Designing a minibinder against signal peptidase I

The target is signal peptidase I from Lactobacillales, possibly just one domain of this enzyme, which cuts signal peptides from exported proteins. The site consists mostly of strands, with a few adjoining loops, and the binder is a 63-residue miniprotein. All structures and binding changes described here are a computer model's predictions, not observations.

Target sequence: PNAGQSMKPTLNAGERVLVQRTNQVARYDVIAFKAPLASKGTYVKRIIGVPGDRIWVNETKLYLSEEPIASDNEALPENASRFDLSEEAAAQLRLFQKIPAGHYFVLGDNRTHSSDSRTFGFVEIQAIEGIVVFKIAPFKEIG

Starting binder: DRIARQQREAAREVGVRVRVSDEPVAGIRLAVVTYRSDAQLERRLDRLAEDPDLLVLSVDDVQ

This is the structural model for those sequences.
């Protein structure tokens, strides 16, 4: 179970977050969203891929580039980010050469303890509740 | 920075002390609100929860 763990060390056990409801989101925002499958609960993840990013899926490996596509025929840059996908996520993402409008690729900051877009594919804008604007943590004197 | 400005504005509106982390966070700075009294915090969070544009979540309860 990844509850409470997926955004470490950014968000830690015992902390709370304030979310502002909005659908105006940007790369690297931490967002709250409704589960994309028939699971329960609220997810909090970081936006890593945004509409227009170039993507390529080879079997279950995703290559993602933040550079905008000038032409659909351009090769991905050598420094493209690489992610291992579930079969379900790969099936969804291989349909595209770029992230489509209203779709976002999200990851937990705690990469090895996160169920995120690598597992369930894109988060659609309709599922987004808002952005995390700050966290609330116990005060620690003499830090 | 648009995110940093939004964070400062939200903290001022909620009336809590804000401590901005010096640690880099990929693509976003998270303001850290600290508290010394659980009772004061809970009252403020209850008022925030009444705002339909806001949502307060416990990290322990999210995926």
């Amino acid at each position: 179970p990844n509850a409470g763990q997926s955004m470490k060390p950014t968000l830690n056990a015992g902390e709370r977050v304030l979310v502002q409801r909005t659908n105006q989101v940007a790369r690297y925002d931490v967002i709250a969203f409704k589960a994309p499958l028939a699971s329960k609960g609220t997810y909090v993840k970081r936006i890593i891929g945004v509409p227009g990013d170039r993507i390529w899926v080879n079997e279950t490996k995703l290559y993602l580039s933040e550079e905008p596509i000038a032409s659909d025929n351009e090769a991905l840059p050598e420094n493209a980010s690489r992610f291992d996908l579930s079969e379900e996520a790969a099936a969804q993402l291989r349909l595209f050469q770029k992230i489509p409008a209203g779709h976002y690729f999200v990851l937990g900051d705690n990469r090895t303890h996160s169920s995120d877009s690598r597992t369930f594919g894109f988060v659609e804008i309709q599922a987004i509740e808002g952005i995390v604007v700050f966290k609330i943590a116990p005060f620690k004197e003499i830090g | 920075d648009r995110i940093a400005r939004q964070q400062r504005e939200a903290a001022r509106e909620v009336g809590v002390r804000v401590r901005v982390s010096d640690e880099p966070v990929a693509g976003i700075r998270l303001a850290v609100v600290t508290y010394r009294s659980d009772a004061q915090l809970e009252r403020r969070l209850d008022r925030l929860a009444e705002d339909p544009d806001l949502l307060v979540l416990s990290v322990d309860d999210v995926q």

At the outset, the binder's second strand forms backbone hydrogen bonds with the target's Lys135 and Ala137, its third strand pairs with the target's Val17 and Val19, and its tail reaches the target's Gly4 and Val44. Each round mutates the template, meaning the best design so far. Mutated residues always belong to the binder, and the residues they touch to the target.

Round 1. Do leucine 30 to valine and alanine 31 to glutamate leave binding intact? In the second strand, Leu30 has no steady contact, while Ala31 pairs with the backbone of Lys135. Result: yes, predicted binding is essentially untouched, and the template stays. Val30 rests on Lys135 and Glu31 on Phe134, but the backbone bond goes, as does packing on the target's Pro138 and Phe139. Gains and losses may cancel.

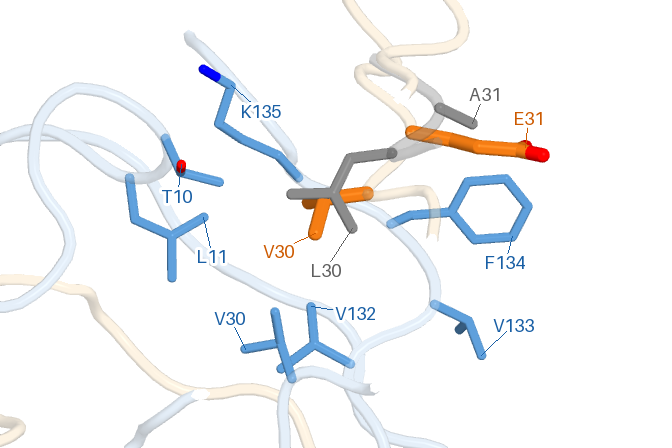
Alanine 31 to glutamate and leucine 30 to valine near the target's Phe134 and Lys135, with old side chains gray, new ones orange and target residues blue. These views use one predicted model apiece and draw its polar contacts as dashes; the text goes by what most predictions agree on, which may be fewer bonds.

Round 2. What verdict describes the effect of glutamine 7 to methionine, arginine 47 to valine and proline 52 to phenylalanine? Gln7, in the first helix, packs against and hydrogen-bonds to Val133. Arg47, in the second helix, has no steady contact, and the loop residue Pro52 bonds through its backbone to Arg21. Result: improvement, predicted to be large, making this the template. Met7 lies against Phe134, while Val47 and Phe52 find no lasting partner. The binder's Tyr35 gains contacts with the target's Phe139 and Glu141. Flexible, nonpolar methionine plausibly suits an aromatic neighbour, though its share cannot be separated.

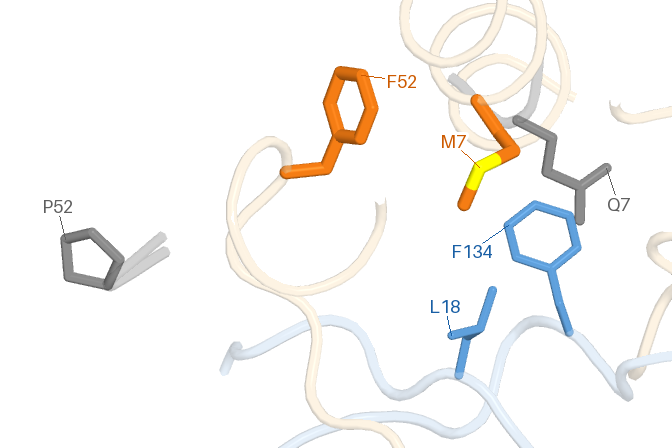
Glutamine 7 to methionine and proline 52 to phenylalanine with the target's Leu18 and Phe134, the old binder overlaid on the new pose.

Round 3. How do arginine 36 to glutamate and leucine 54 to alanine affect recognition of the target? Arg36, in a loop, forms a salt bridge with Glu141; Leu54, in the third strand, covers Leu18, Val19 and Gln20. Result: predicted recognition improves, and both mutations enter the template. Glu36 now faces a like charge, hardly an obvious benefit. Ala54 keeps Leu18 and bonds through its backbone to Arg21, while the binder's Phe52 settles onto the target's Leu18, Gln20 and Phe134. The smaller side chain may make room for that ring.

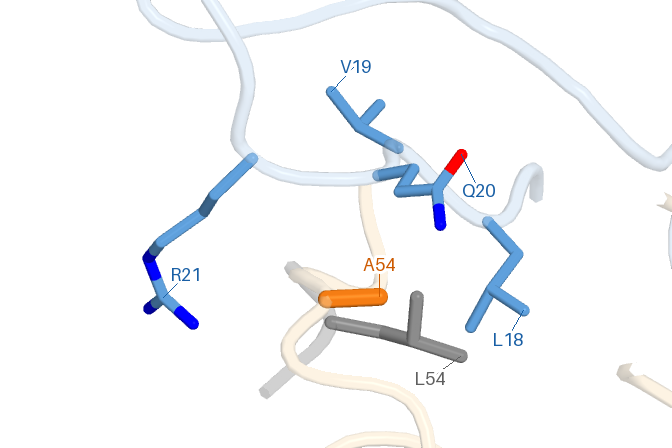
Leucine 54 to alanine beside the target's Leu18, Val19, Gln20 and Arg21.

Round 4. Is binding up, down or flat after isoleucine 28 to valine, phenylalanine 52 to valine and aspartate 53 to serine? All sit in loops. Ile28 touches Leu11, Val30, Val132 and Phe134; Phe52 touches Leu18, Gln20 and Phe134; Asp53 holds Arg21 by a backbone bond and a salt bridge. Result: down in the prediction, so the template stands. Val28 trades Leu11 and Val30 for Lys135, Val52 only grazes Leu18, and Ser53 loses the salt bridge. The smaller side chains probably cover too little.

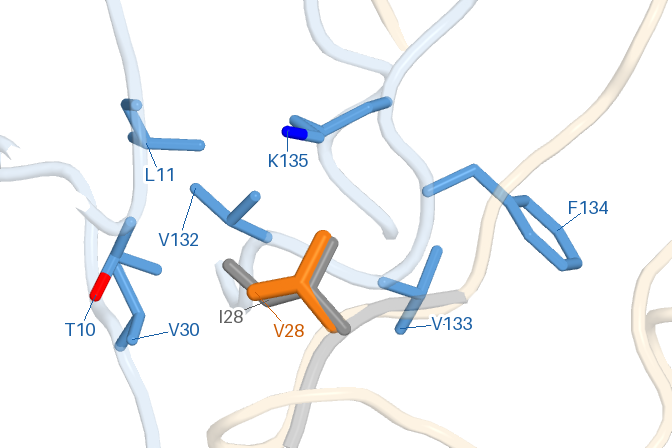
Isoleucine 28 to valine among the target's Leu11, Val30, Val132 and Phe134.

Round 5. True or false: would valine 33 to phenylalanine with leucine 55 to tyrosine outperform the template? Both are strand residues. Val33 pairs with Ala137 and Phe139, while Leu55 pairs with Val19 and packs on it and Arg21. Result: false, the variant is predicted to underperform and is dropped. Phe33 adds Ile136 and Tyr55 hydrogen-bonds to Glu129, yet packing elsewhere on the target's Phe134, Phe139 and Thr42 is lost. The bulky rings may displace their neighbours.

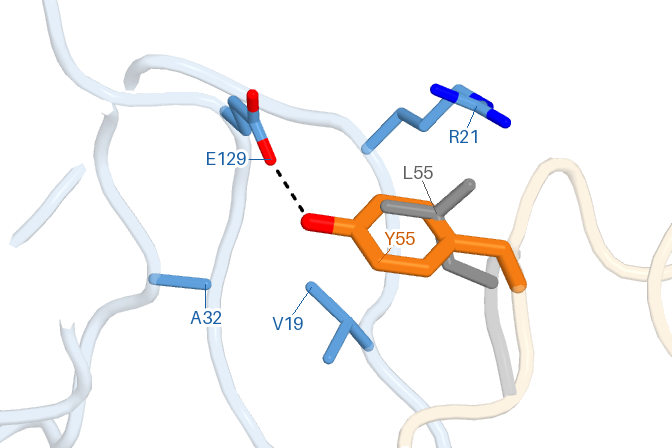
Leucine 55 to tyrosine near the target's Val19, Arg21 and Glu129.

Round 6. Does binding survive arginine 29 to phenylalanine and leucine 45 to phenylalanine? Arg29, in the second strand, pairs with Val133 and Lys135 and leans on Phe134. Leu45, in the second helix, touches Ile136. Result: no, predicted binding is badly impaired, and neither is kept. Phe29 preserves the old contacts and Phe45 adds Arg16, while the binder's Leu30 leaves the target's Ala137. These small shifts do not explain the drop.

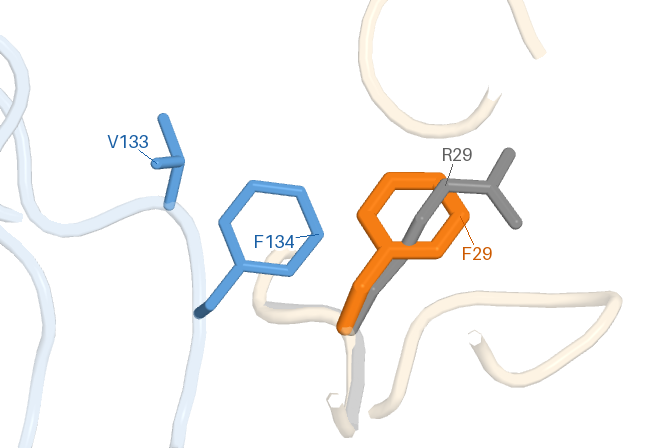
Arginine 29 to phenylalanine beside the target's Val133 and Phe134.

Round 7. What follows from glutamine 6 to tryptophan, phenylalanine 52 to proline and leucine 55 to glutamine? Gln6, in the first helix, brushes Gln20; Phe52 covers Leu18, Gln20 and Phe134; Leu55 rests on Val19 and Arg21. Result: decline, a steep one in the model, so the template remains. Trp6 reaches Leu18 and Gln55 adds a hydrogen bond to Glu129, but Pro52 offers only a backbone bond to Arg21. Losing the aromatic ring may outweigh the additions.

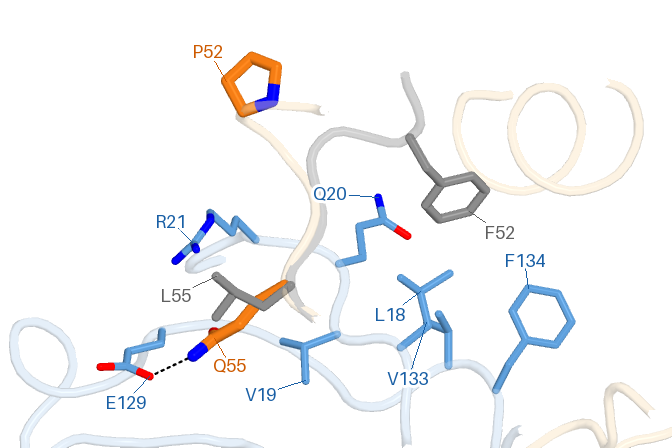
Leucine 55 to glutamine and phenylalanine 52 to proline with the target's Leu18 to Arg21, Glu129 and Phe134.

Round 8. What happens to recognition with glutamine 6 to tyrosine, arginine 29 to glutamine and alanine 49 to valine? Gln6 skims Gln20, Arg29 pairs with the target's strand and touches Phe134, and Ala49, in the second helix, skims Leu18. Result: predicted recognition suffers greatly, and the variant is discarded. Tyr6 and Val49 have no steady partners, and Gln29 keeps the old contacts. Both replacements of Arg29 accompany large losses, so arginine may matter in a way the contacts do not reveal.

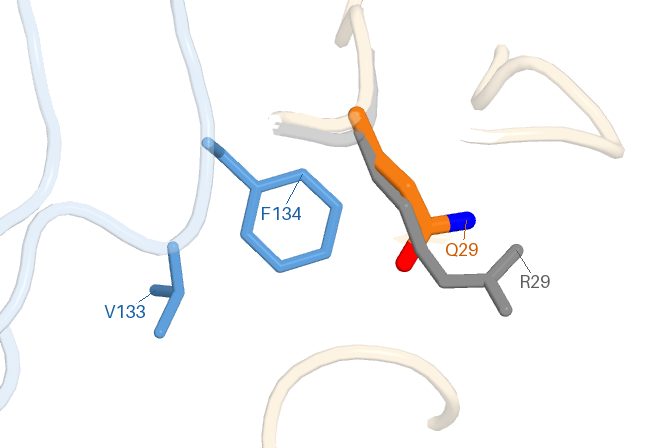
Arginine 29 to glutamine beside the target's Val133 and Phe134.

Round 9. Up, down or flat: where does binding go after alanine 31 to proline and alanine 49 to valine? Ala31 touches Phe134 and pairs with Lys135 and Ala137; Ala49 just reaches Leu18. Result: far down, by prediction, leaving the template in place. Val49 still only grazes Leu18, and Pro31 loses the bond to Ala137. Proline has no backbone amide hydrogen to donate, which likely disrupts the strand pairing.

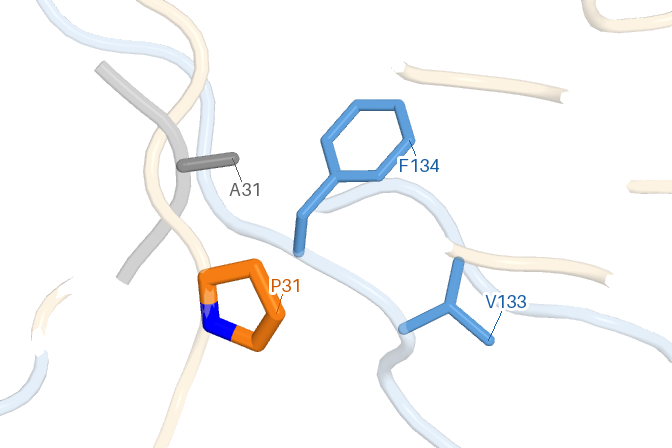
Alanine 31 to proline near the target's Val133 and Phe134, the old binder overlaid on the new pose.

Round 10. True or false: would alanine 26 to glycine, phenylalanine 52 to proline and serine 58 to aspartate beat the template? Ala26, in a loop, bonds through its backbone to Arg46. Phe52 covers Leu18, Gln20 and Phe134, and Ser58, in the third strand, brushes Glu15 and Arg16. Result: false, the variant is expected to fall far short and is set aside. Gly26 and Asp58 behave like their predecessors, whereas Pro52 gives up the ring's packing, the most visible candidate for the loss.

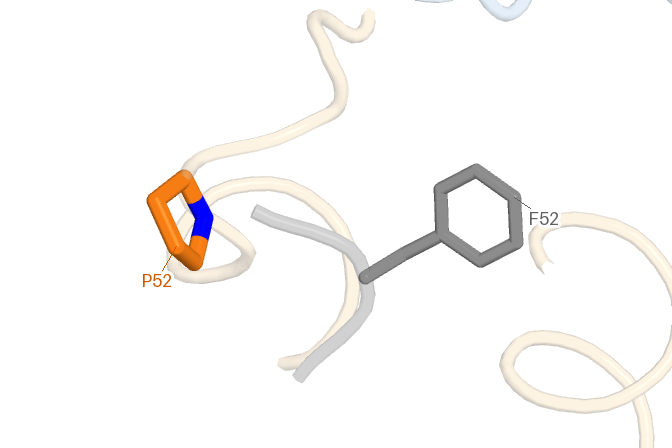
Phenylalanine 52 to proline, the old binder overlaid on the new pose, with no target residue near enough to draw.

Round 11. Do phenylalanine 52 to glutamine and aspartate 60 to proline preserve binding? Phe52 lies on Leu18, Gln20 and Phe134, while Asp60, in the tail, touches Ala13 and hydrogen-bonds to the backbone of Gly14. Result: no, computed binding weakens sharply, and the template holds. Gln52 has no steady contact, Pro60 merely brushes Gly4, and the tail loses backbone bonds to the target's Gly4 and Val44. Rigid proline may misdirect the tail just as the nonpolar patch loses its cover.

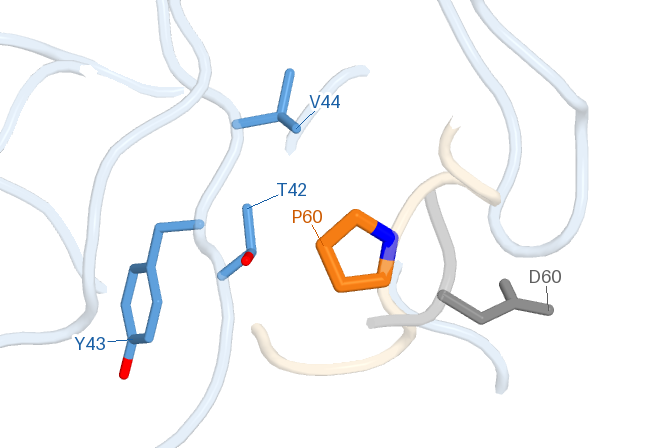
Aspartate 60 to proline with the target's Thr42, Tyr43 and Val44, the old binder overlaid on the new pose.

Round 12. Which verdict sums up isoleucine 28 to alanine with leucine 45 to lysine? Ile28 sits among Leu11, Val30, Val132 and Phe134, and Leu45 touches Ile136. Result: decline, predicted to be severe; neither mutation is retained. Ala28 leaves that cluster for the target's Tyr28, and Lys45 has no steady partner. A methyl group and a charged chain are probably poor substitutes on these nonpolar surfaces.

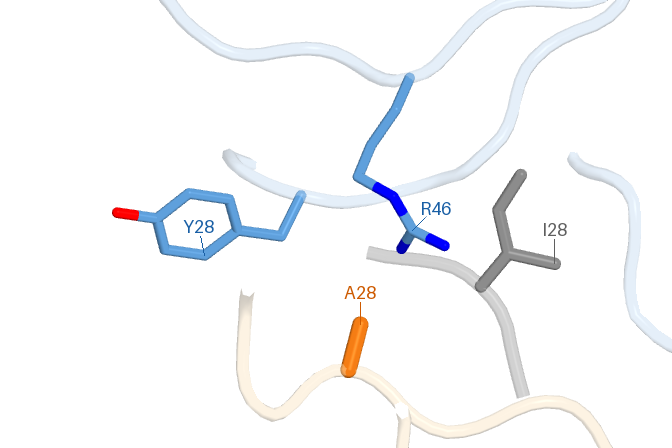
Isoleucine 28 to alanine near the target's Tyr28 and Arg46, the old binder overlaid on the new pose.

Round 13. How well does the binder recognise the target after methionine 7 to leucine and valine 32 to threonine? Met7 rests on Phe134, and Val32, in the second strand, on Phe139. Result: predicted recognition looks essentially the same, so the template is unchanged. Both new residues keep those partners. Leucine remains nonpolar and threonine mimics valine's branched shape, which may explain the tolerance.

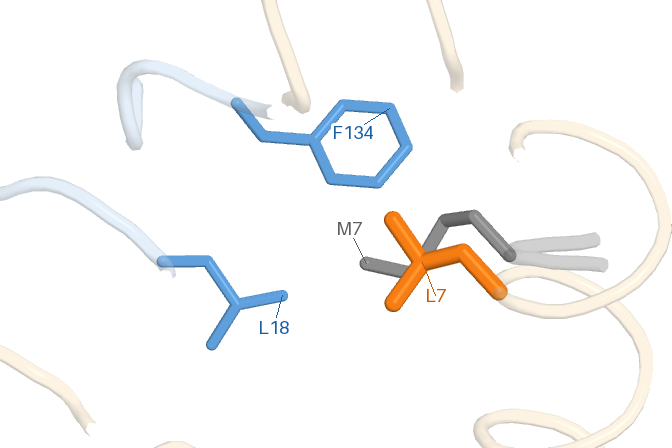
Methionine 7 to leucine beside the target's Leu18 and Phe134.

Round 14. Does binding rise, fall or stay flat with alanine 26 to glycine, phenylalanine 52 to proline and alanine 54 to leucine? Ala26 bonds to Arg46, Phe52 covers Leu18, Gln20 and Phe134, and Ala54 touches Leu18 and bonds to Arg21. Result: it falls a long way in the model, and the variant is dropped. Gly26 keeps its bond, Leu54 keeps only Leu18, and Pro52 bonds to Arg21 without packing. The missing ring is again a suspect.

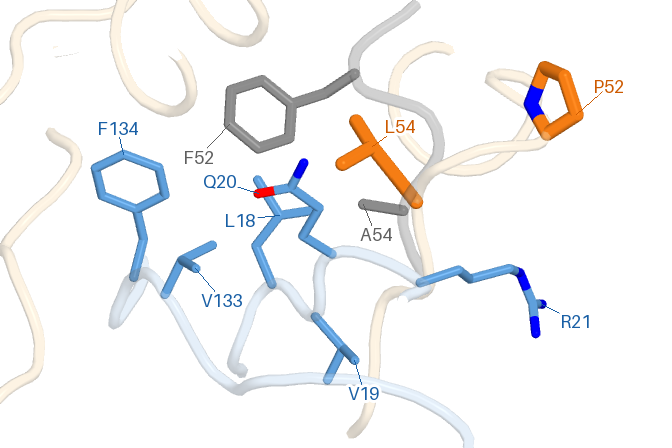
Alanine 54 to leucine and phenylalanine 52 to proline with the target's Leu18 to Arg21 and Phe134.

Round 15. True or false: would tyrosine 35 to tryptophan with valine 59 to leucine surpass the template? Tyr35 ends the second strand, packing on Pro138, Phe139 and Lys140 and pairing with Phe139 and Glu141. Val59, in the tail, nestles among Gly4, Leu11, Asn12 and Glu15. Result: false, it is predicted to do far worse and is not kept. Leu59 retains its neighbours and adds Val17, but Trp35 loses Lys140 and both backbone bonds. The larger ring may pry the strand's end loose.

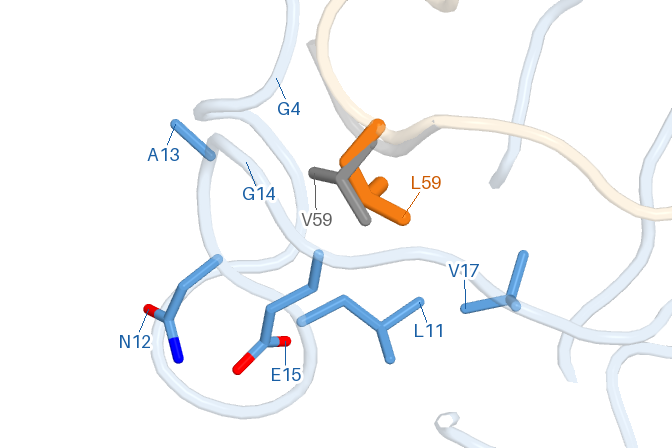
Valine 59 to leucine among the target's Gly4, Leu11, Asn12, Glu15 and Val17.

Round 16. Is binding intact after leucine 45 to alanine, alanine 54 to tyrosine and valine 59 to alanine? Leu45 touches Ile136, Ala54 contacts Leu18 and Arg21, and Val59 sits among Gly4, Leu11, Asn12 and Glu15. Result: no, the model predicts serious impairment, and the template stays. Ala45 loses contact and Ala59 keeps only Glu15. Tyr54 spreads over Leu18, Val19 and Gln20, while the binder's Phe52 leaves Leu18. Two gaps and one crowded spot may all contribute.

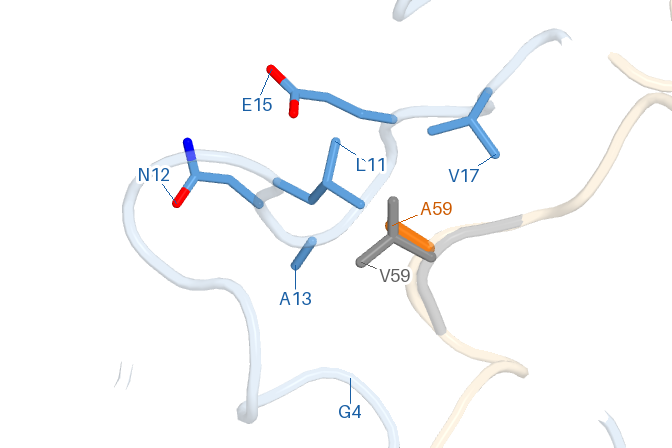
Valine 59 to alanine among the target's Gly4, Leu11, Asn12 and Glu15.

Round 17. What word fits the effect of alanine 4 to lysine, alanine 26 to valine and glutamate 36 to aspartate? Ala4, in the first helix, grazes Phe134, Ala26 bonds to Arg46, and Glu36 lies near Glu141. Result: decline, computed to be large, so none is carried forward. Lys4 has no steady contact, the other two behave as before, and the binder's Phe52 leaves the target's Gln20. So little change leaves the loss unexplained.

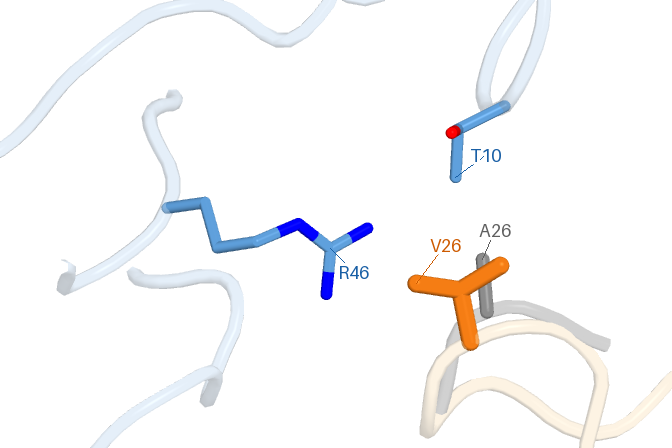
Alanine 26 to valine near the target's Thr10 and Arg46.

Round 18. How does recognition respond to isoleucine 28 to threonine and threonine 34 to tryptophan? Ile28 contacts Leu11, Val30, Val132 and Phe134; Thr34, in the second strand, touches Glu141. Result: predicted recognition suffers heavily, and the template remains. Thr28 only brushes the target's Tyr28, Asp29 and Arg46, while Trp34 lies on Ala137 and Phe139. Like alanine, threonine seems unable to hold the nonpolar cluster, although the tryptophan could share the blame.

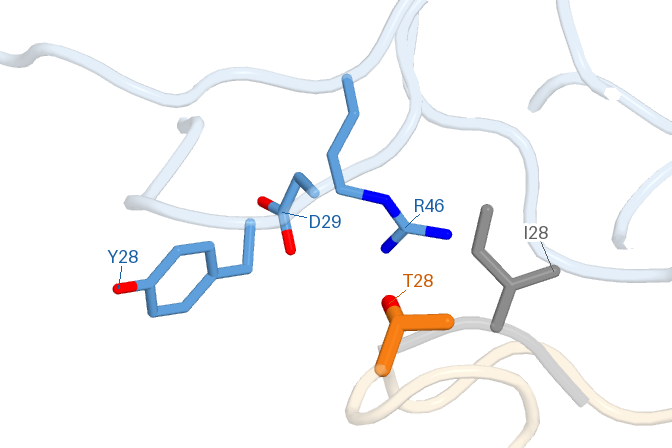
Isoleucine 28 to threonine near the target's Tyr28, Asp29 and Arg46, the old binder overlaid on the new pose.

Round 19. Is binding up, down or flat after valine 20 to isoleucine, arginine 44 to tyrosine and alanine 54 to leucine? Val20, in the first strand, touches Phe134; Arg44, in the second helix, has no steady partner; Ala54 contacts Leu18 and Arg21. Result: up in the prediction, and this becomes the template. Ile20 keeps Phe134, Tyr44 grazes Ile136, and Leu54 skims Val19, Gln20 and Arg21. The binder's Met7 extends to the target's Leu18 and Ile136, perhaps improving nonpolar coverage. Leu54 also appears in round 14's loss, so its effect may depend on its companions.

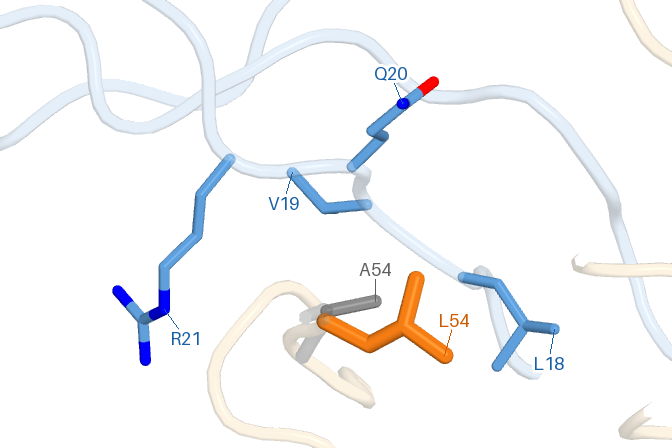
Alanine 54 to leucine beside the target's Leu18, Val19, Gln20 and Arg21.

The round 19 design is the best overall, with a confidently modelled interface and predicted binding far better than the start's. It carries Met7, Ile20, Glu36, Tyr44, Val47 and Phe52, with position 54 back at leucine.

Final binder: DRIARQMREAAREVGVRVRISDEPVAGIRLAVVTYESDAQLERYLDVLAEDFDLLVLSVDDVQ

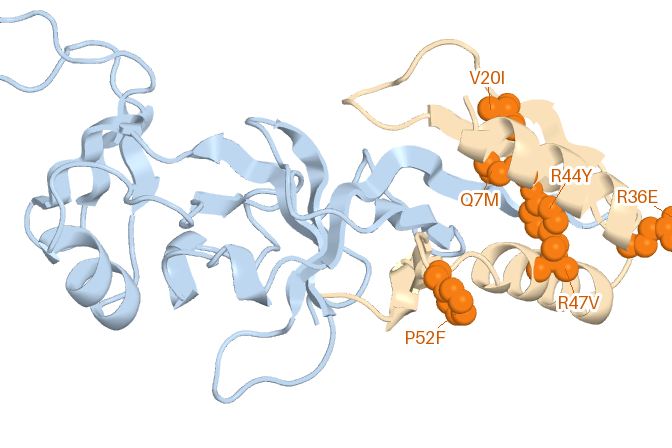
The final complex, with the target pale blue, the binder pale orange and side chains that differ from the start as orange spheres.

What does this target want? Since mutations always come in groups, each preference is an inference. The predictions favor backbone pairing along two edges: binder positions 29 to 35 against the target's Val133 to Glu141, and positions 53 to 59 against its Glu15 to Arg21. They also favor nonpolar cover for the target's Leu18, Phe134 and Ile136, with methionine or leucine at binder position 7, isoleucine at 28 for the cluster around the target's Val132, and leucine at 45.

The better-predicted binders keep Arg29, Tyr35, Val59 and Phe52. Every replacement of Phe52 accompanies a loss, although in the final model it contacts the target only through its backbone, so packing may not be its whole role. The predictions disfavor proline at binder positions 31, 52 and 60, smaller or polar residues at 28, and bulkier rings along the paired strands. An extra hydrogen bond from position 55 to the target's Glu129 does not rescue either variant that makes it.